User: The target is a lipocalin-like domain-containing protein from Daejeonella: MKSIIITLFISLTGTLSTFAQCEENAMLNTSKTNLADPSGEPIGVKDERTVLRFSKTAIMLNIDGVDRGELKIVSQSCNWTVPYKEGKSVIKAKLNDWDYTLTIEGKEGRVNLHVVKNESDDSILSMTVDKFEKMN
The starting minibinder is: MEEEEEKKNVKLTPEQLKSVRFYLQFFGPDDPDDVDIQFVSLHSSYIKLGNKEYRLSYVYYKIKDEDEPKPIEFWFPPDEVEEQ

The predicted pose of the binder on its target:
């Protein structure tokens, strides 16, 4: 029952790269997109390889090897105690005339991506993340 | 002996329709503001994910300046996609 001190030290290691991680180039891969209702229940699945490439200002979306679009990042917040593995990013981005919120959360050895429109949870695109890493 | 294309007017639930429209606006190839879902065609392929069974379905949709519906594939639970 003495794990509290170790947890605090891990939290401090994130301060050097918290903003750099949010502003650095990164890549995220998924292999299935779950269509979820407001309760989070999957009501459909699309089997596809999704790649998100992050820059400071944009997210490039690639589906099954085809570039599909560019989201403009309006704002984002990052809080990662272990870069790319434990923590959370909340990204507000715009595609055409619509606002989307992308949430990337890593905990218990898993990373998940959720996408909602207009901060509404009426419909949720939910994905388990296969890879999330810094791009060189 | 079921060669016929019975019940081509398969309907998505309101929640599935909403989620498909969201998907097409965000992940879709055309990123359209307005999508007109025309009909759904069922395939004979099934997959099991967790404790649920899903059936391969083709959702046919139109964008307002196109004449011909385009298919997009989804896996839907078979008891939530009703045949008419």
């Amino acid at each position: 029952m003495k794990s509290i001190i170790i947890t605090l030290f891990i939290s401090l290691t994130g301060t050097l790269s918290t903003f750099a991680q949010c502003e650095e180039n990164a890549m995220l891969n998924t292999s299935k997109t779950n269509l979820a209702d407001p309760s989070g229940e999957p009501i459909g699945v699309k089997d596809e390889r999704t790649v998100l490439r992050f820059s400071k200002t944009a997210i490039m979306l690639n589906i099954d090897g085809v570039d599909r679009g560019e989201l403009k990042i309006v704002s984002q917040s990052c809080n990662w105690t272990v870069p790319y593995k434990e923590g959370k990013s909340v990204i507000k981005a715009k595609l055409n005339d619509w606002d989307y919120t992308l949430t990337i959360e890593g905990k218990e050895g898993r990373v998940n991506l959720h996408v909602v429109k207009n901060e509404s949870d009426d419909s949720i695109l939910s994905m388990t993340v296969d890879k999330f890493e810094k791009m060189n | 002996m079921e060669e016929e294309e019975e019940k081509k007017n398969v309907k998505l639930t309101p929640e599935q329709l909403k989620s498909v429209r969201f998907y097409l606006q965000f992940f879709g190839p055309d990123d359209p503001d307005d999508v007109d879902i025309q009909f759904v065609s069922l395939h004979s392929s099934y997959i099991k994910l967790g404790n649920k069974e899903y059936r391969l379905s083709y959702v046919y949709y139109k964008i307002k300046d196109e004449d011909e519906p385009k298919p997009i594939e989804f896996w839907f639970p078979p008891d939530e996609v009703e045949e008419q």
Where do they meet?

Advisor: The binder's first helix lies on a strand surface including target Leu35, Tyr100, Val115 and Leu125, while its fifth strand pairs with target Val45. Every structure and outcome here is computed, not measured.

User: The first trial mutates binder glutamate 15 to valine, glutamine 25 to alanine, tyrosine 54 to isoleucine and glutamate 80 to tyrosine. Gln25 hydrogen-bonds to target Lys117, and Tyr54 touches target Val45. Better, worse or the same?

Advisor: Far worse, by prediction. Both contacts vanish, which may outweigh Val15 settling against target Asp37 and Ile43.

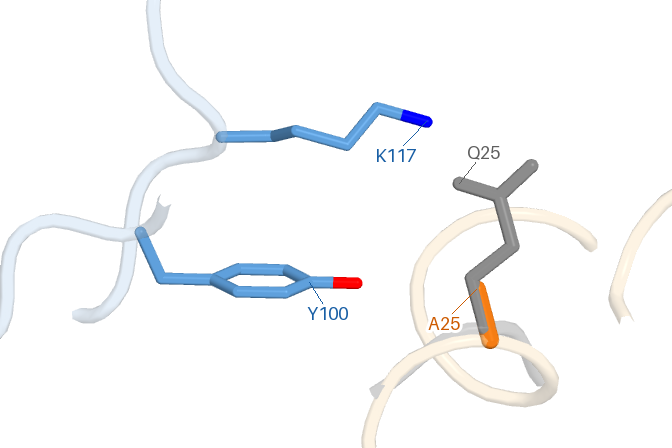
Glutamine 25 to alanine near Tyr100 and Lys117, with the old side chain gray, the new orange and target residues blue. Throughout, dashed lines are the polar contacts of just the one model drawn; a bond that most other predictions lack is treated as absent in the text.

User: Claim: serine 19 to leucine, phenylalanine 26 to leucine, leucine 49 to phenylalanine and phenylalanine 74 to valine beat the incumbent, still the starting design. Binder Phe26 rests among target Leu71, Tyr100, Val115 and Leu125. Agree?

Advisor: Disagree; predicted binding is far worse, with no reliable pose. Leucine may underfill that hydrophobic patch, though no mutation is isolated.

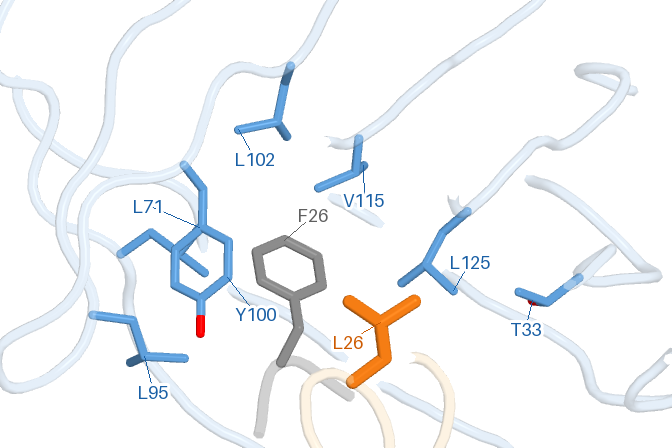
Phenylalanine 26 to leucine, overlaid on the earlier pose, near target Tyr100, Val115 and Leu125.

User: Tell me whether glutamate 53 to asparagine, glutamate 73 to isoleucine and glutamate 80 to phenylalanine affect binding. Only Glu73 grazes the target, at Lys46.

Advisor: They seem to: predicted binding weakens. The new residues gain nothing, and binder Tyr23 leaves target Leu35. The contacts offer no clear cause.

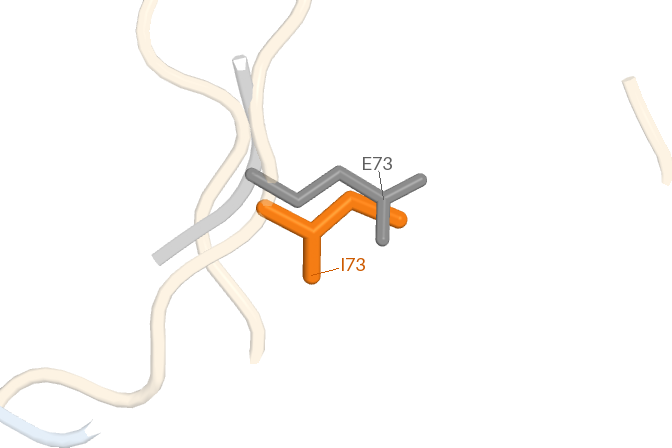
Glutamate 73 to isoleucine, with no target residue close enough to draw.

User: Your verdict on glutamine 16 to alanine, phenylalanine 27 to alanine, glutamate 53 to asparagine and tryptophan 75 to tyrosine? Gln16 hydrogen-bonds to target Ile43, and Phe27 contacts target Leu61, Ile63 and Leu125.

Advisor: A predicted help, making this the incumbent. Ala27's backbone hydrogen-bonds to target Arg68, and Tyr75 keeps the strand pairing. Binder Phe26 reaches target Leu61, and binder Ser19 bonds to target Ser123. Shedding bulk may let the helix seat better.

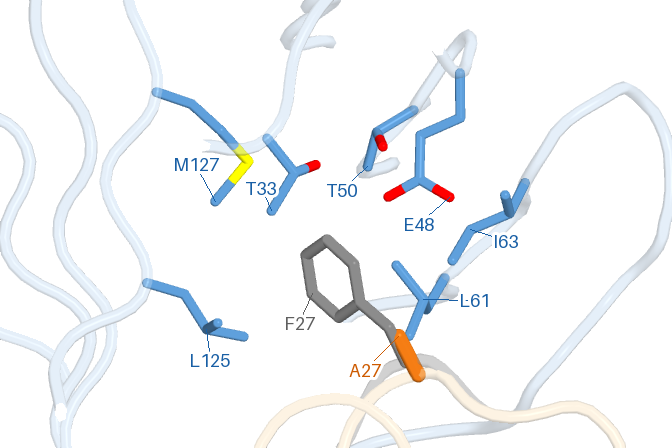
Phenylalanine 27 to alanine near target Leu61, Ile63 and Leu125.

User: Do glutamate 15 to leucine, serine 19 to tryptophan and tyrosine 75 to methionine improve binding? Ser19 sits against target Leu35, Ile43 and Ser123.

Advisor: No, they make predicted binding much worse. Trp19 spreads onto target Ala36, Asp37 and Asp122, but binder Tyr23 loses target Thr33. The large ring may displace the helix.

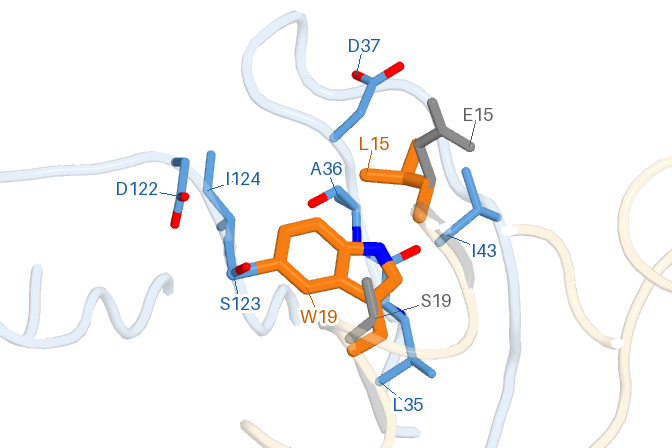
Serine 19 to tryptophan and glutamate 15 to leucine near target Leu35, Asp37 and Ile43.

User: Should I expect a boost from tyrosine 23 to methionine, glutamine 25 to tryptophan, proline 29 to glutamate and glutamate 80 to alanine? Tyr23 lies on target Leu35 and Leu125 and hydrogen-bonds to target Glu48.

Advisor: No, expect a steep decline, without a trustworthy pose. Methionine lacks both ring and hydroxyl, which may contribute.

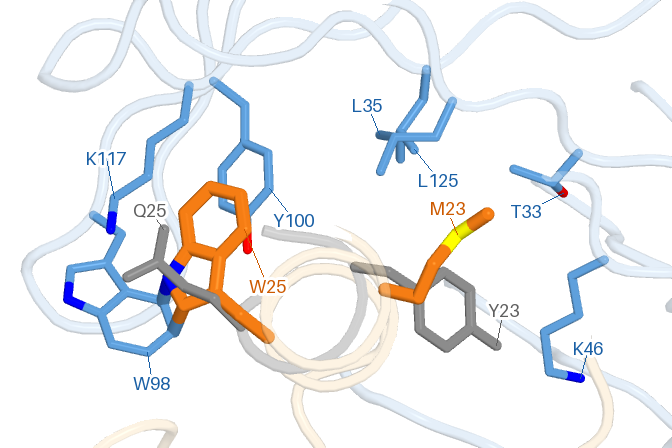
Tyrosine 23 to methionine and glutamine 25 to tryptophan near target Leu35, Trp98 and Lys117.

User: How do phenylalanine 26 to methionine, tyrosine 54 to leucine and phenylalanine 76 to tyrosine compare with the incumbent? Phe26 touches target Leu61, and the others target Gly44.

Advisor: Far worse, as modelled. Met26 loses Leu61 and Leu54 loses Gly44, while Tyr76 keeps its partners. Flat rings may cover these surfaces better.

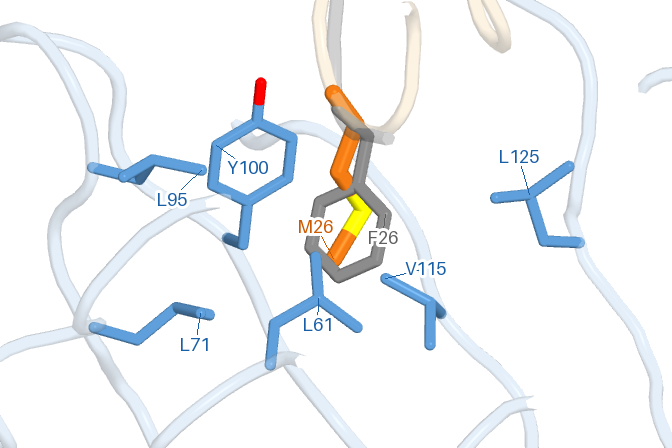
Phenylalanine 26 to methionine near target Leu61, Tyr100 and Leu125.

User: Claim: proline 32 to glutamate, leucine 49 to asparagine, isoleucine 72 to methionine and phenylalanine 76 to glutamine make a better binder. The originals touch target Trp98, Val45, Lys46 and Ile43, respectively. Agree?

Advisor: Disagree; it is predicted to bind far worse. Met72 adds target Leu35, but the polar replacements largely abandon their partners, and binder Tyr54 leaves target Val45. Lost hydrophobic packing is a plausible cause.

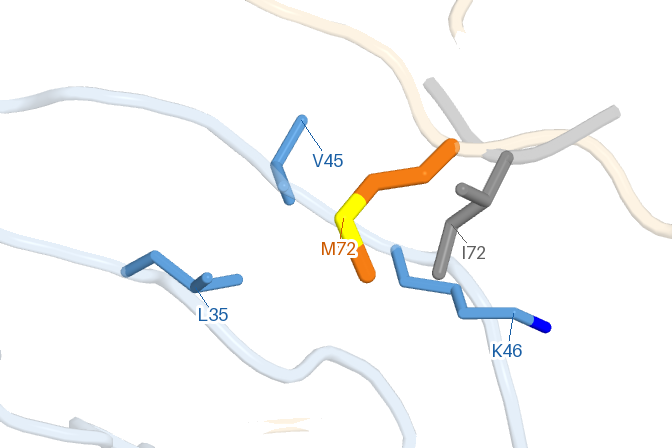
Isoleucine 72 to methionine, with the old binder overlaid on the new pose, near target Leu35 and Lys46.

User: Tell me whether glutamate 15 to leucine, valine 20 to asparagine, phenylalanine 26 to isoleucine and proline 32 to glutamine matter. Phe26 occupies the hydrophobic patch, and Pro32 meets target Trp98.

Advisor: They seem to: predicted binding weakens sharply, leaving no dependable pose. Branched isoleucine may be a poor substitute for the ring.

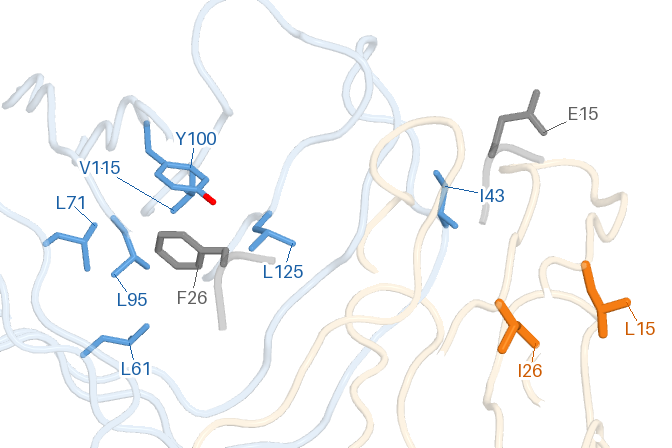
Phenylalanine 26 to isoleucine and glutamate 15 to leucine, overlaid on the earlier pose, near target Ile43, Tyr100 and Leu125.

User: Are serine 19 to alanine, glutamine 25 to alanine, glycine 28 to asparagine and glutamate 82 to isoleucine a help or a hindrance? Ser19 bonds to target Ser123, and Gln25 to target Lys117.

Advisor: Neither, really, in the prediction, so the incumbent stays. Ala19 keeps its packing and bonds to Ser123 through its backbone, suggesting a small residue suffices. The Lys117 bond disappears and seems dispensable here.

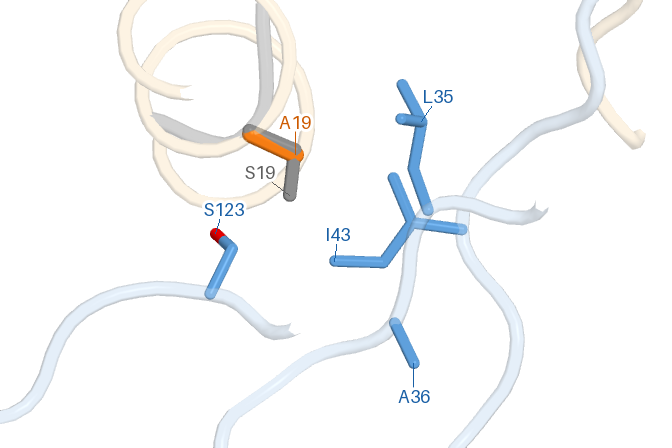
Serine 19 to alanine near target Leu35, Ile43 and Ser123.

User: Do glutamate 15 to asparagine, lysine 18 to histidine, valine 20 to phenylalanine and tyrosine 23 to arginine improve binding? Only Tyr23 is firmly engaged, including with target Lys46 and Glu48.

Advisor: No, predicted binding is far worse, and the pose is uncertain. Arginine could pair with Glu48, but may suit Lys46 and the nearby leucines poorly.

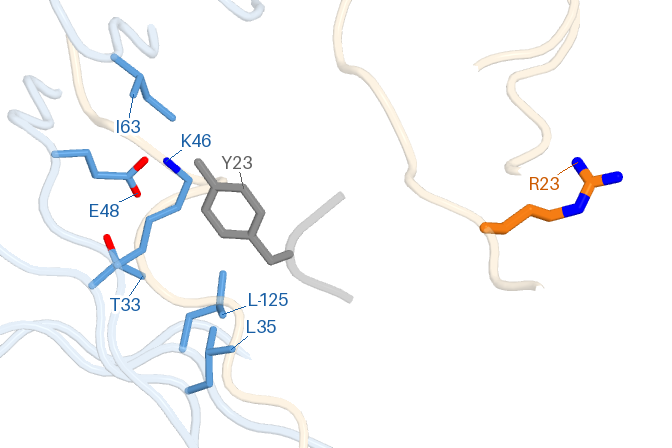
Tyrosine 23 to arginine, overlaid on the earlier pose, near target Leu35, Lys46 and Glu48.

User: Should I expect a boost from glycine 28 to asparagine, phenylalanine 76 to alanine and glutamate 80 to phenylalanine? Gly28 grazes target Arg68; the others touch target Ile43.

Advisor: Yes, a boost is predicted, and this becomes the incumbent. Asn28 hydrogen-bonds to Arg68, and binder Pro29 engages target Leu95 and Asn96. Phe80 covers Ile43 as Ala76 withdraws. Asn28 and Phe80 each appeared earlier without a gain, so the combination may matter.

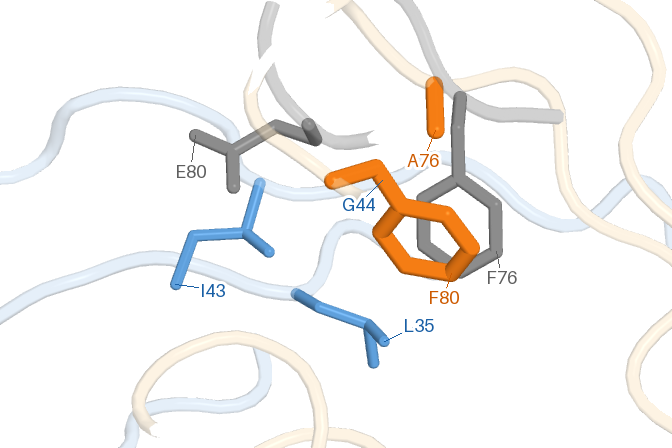
Phenylalanine 76 to alanine and glutamate 80 to phenylalanine near target Ile43 and Gly44.

User: Better, worse or the same: phenylalanine 22 to histidine, phenylalanine 26 to asparagine, aspartate 33 to threonine and tyrosine 75 to aspartate? Both phenylalanines lie on target Tyr100, Val115 and Leu125.

Advisor: Far worse, by prediction, with no credible pose. Polar side chains probably cannot replace that hydrophobic cover.

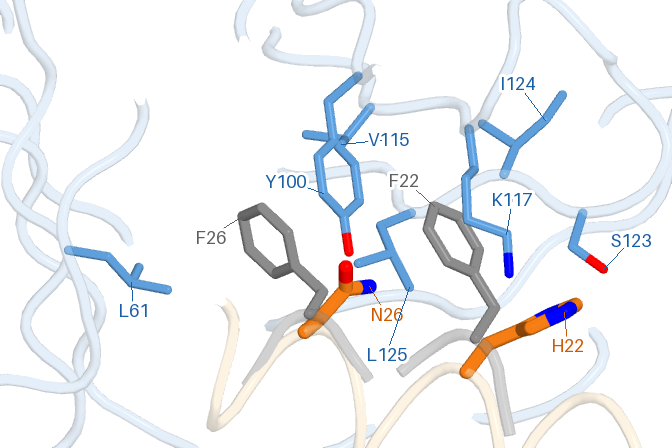
Phenylalanine 22 to histidine and phenylalanine 26 to asparagine, overlaid on the earlier pose, near target Tyr100, Val115 and Leu125.

User: Claim: serine 19 to lysine, isoleucine 72 to valine and phenylalanine 80 to methionine beat the incumbent. The originals contact target Leu35, Lys46 and Ile43, respectively. Agree?

Advisor: Disagree; modelled binding is far worse. Those contacts persist and Lys19 bonds to target Asp122's backbone, but binder Pro29 loses its bond to target Asn96. Bulk at 19 may again shift the helix.

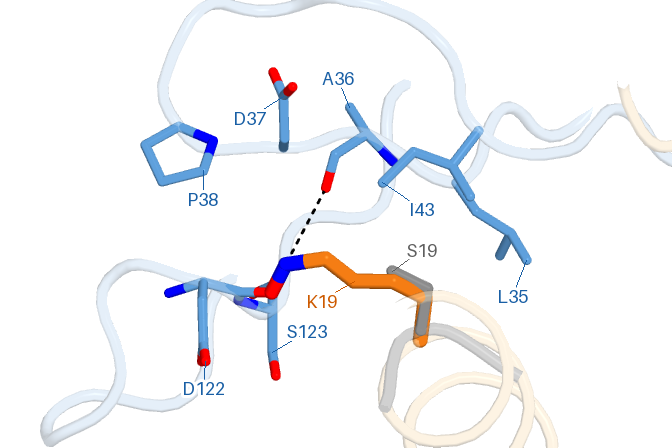
Serine 19 to lysine near target Leu35, Ile43 and Asp122.

User: Tell me whether aspartate 33 to phenylalanine, leucine 49 to histidine, phenylalanine 74 to methionine and proline 77 to alanine affect binding. Asp33 hydrogen-bonds to target Trp98, and Phe74 touches target Leu35 and Lys46.

Advisor: They seem to: predicted binding weakens. The Trp98 bond goes, but Met74 keeps its partners, and His49 and Ala77 gain bonds to target Asn34 and Ile43. The contacts don't readily explain the decline.

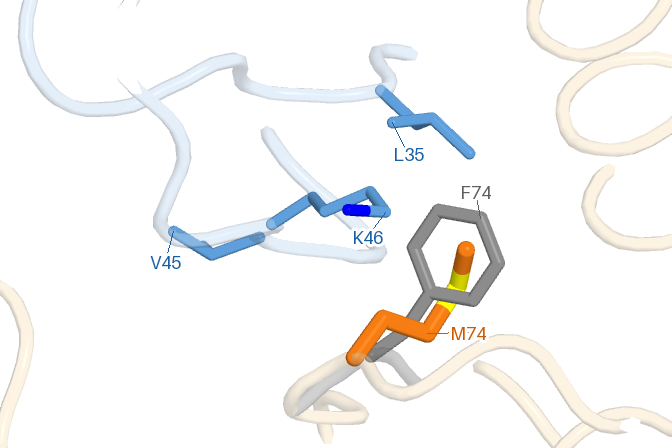
Phenylalanine 74 to methionine near target Leu35, Val45 and Lys46.

User: Your verdict on phenylalanine 26 to leucine, leucine 49 to alanine, tyrosine 54 to tryptophan and glutamate 73 to aspartate? Phe26 spans the hydrophobic patch, and Glu73 forms a salt bridge with target Lys46.

Advisor: A predicted hindrance. Asp73 keeps the bridge, but Leu26 retains only target Tyr100, and binder Asn28 loses its bond to target Arg68. An underfilled patch is a likely contributor.

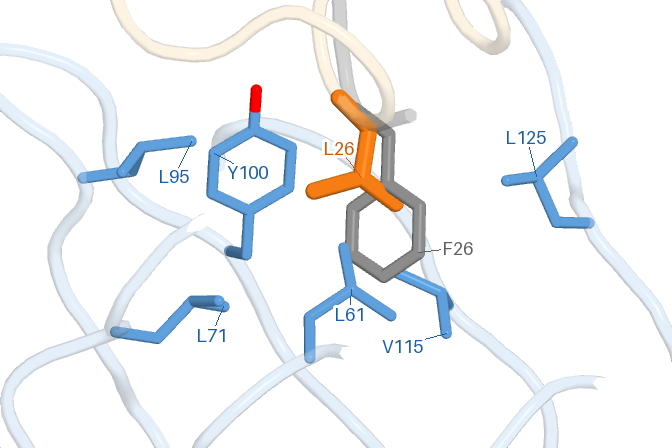
Phenylalanine 26 to leucine near target Leu61, Tyr100, Val115 and Leu125.

User: Which design is best overall?

Advisor: The one from the twelfth trial, which also carries the fourth trial's mutations. It has a confidently modelled interface and is predicted to bind far better than the start: MEEEEEKKNVKLTPEALKSVRFYLQFANPDDPDDVDIQFVSLHSSYIKLGNKNYRLSYVYYKIKDEDEPKPIEFYAPPDFVEEQ

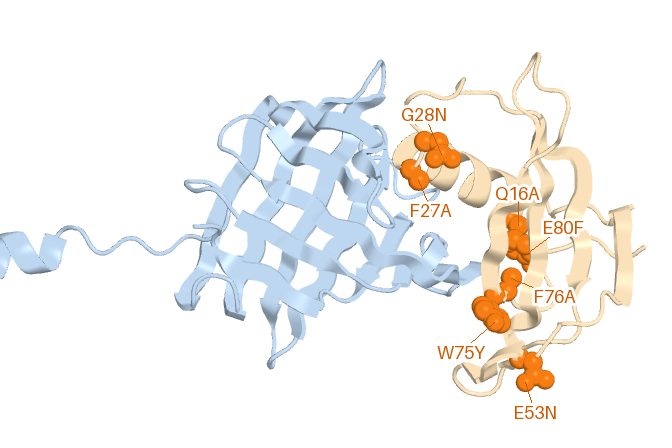
The final complex, target pale blue and binder pale orange, with side chains that differ from the start as orange spheres.

User: What does this target want from a binder?

Advisor: The predictions favor aromatic rings on the helix: binder Phe22 and Phe26 over target Tyr100, Val115 and Leu125, and binder Tyr23 reaching target Glu48. They favor small residues at binder positions 19 and 27, and a loop whose Asn28 and Pro29 meet target Arg68 and Asn96. Along the sheet, they favor binder Tyr75's backbone pairing with target Val45, and hydrophobic cover from binder Tyr54, Phe74 and Phe80.

They disfavor bulk at 19, replacing the helix's contacting rings, and adding contacts at the expense of existing packing. Because mutations always come in groups, each preference remains an inference.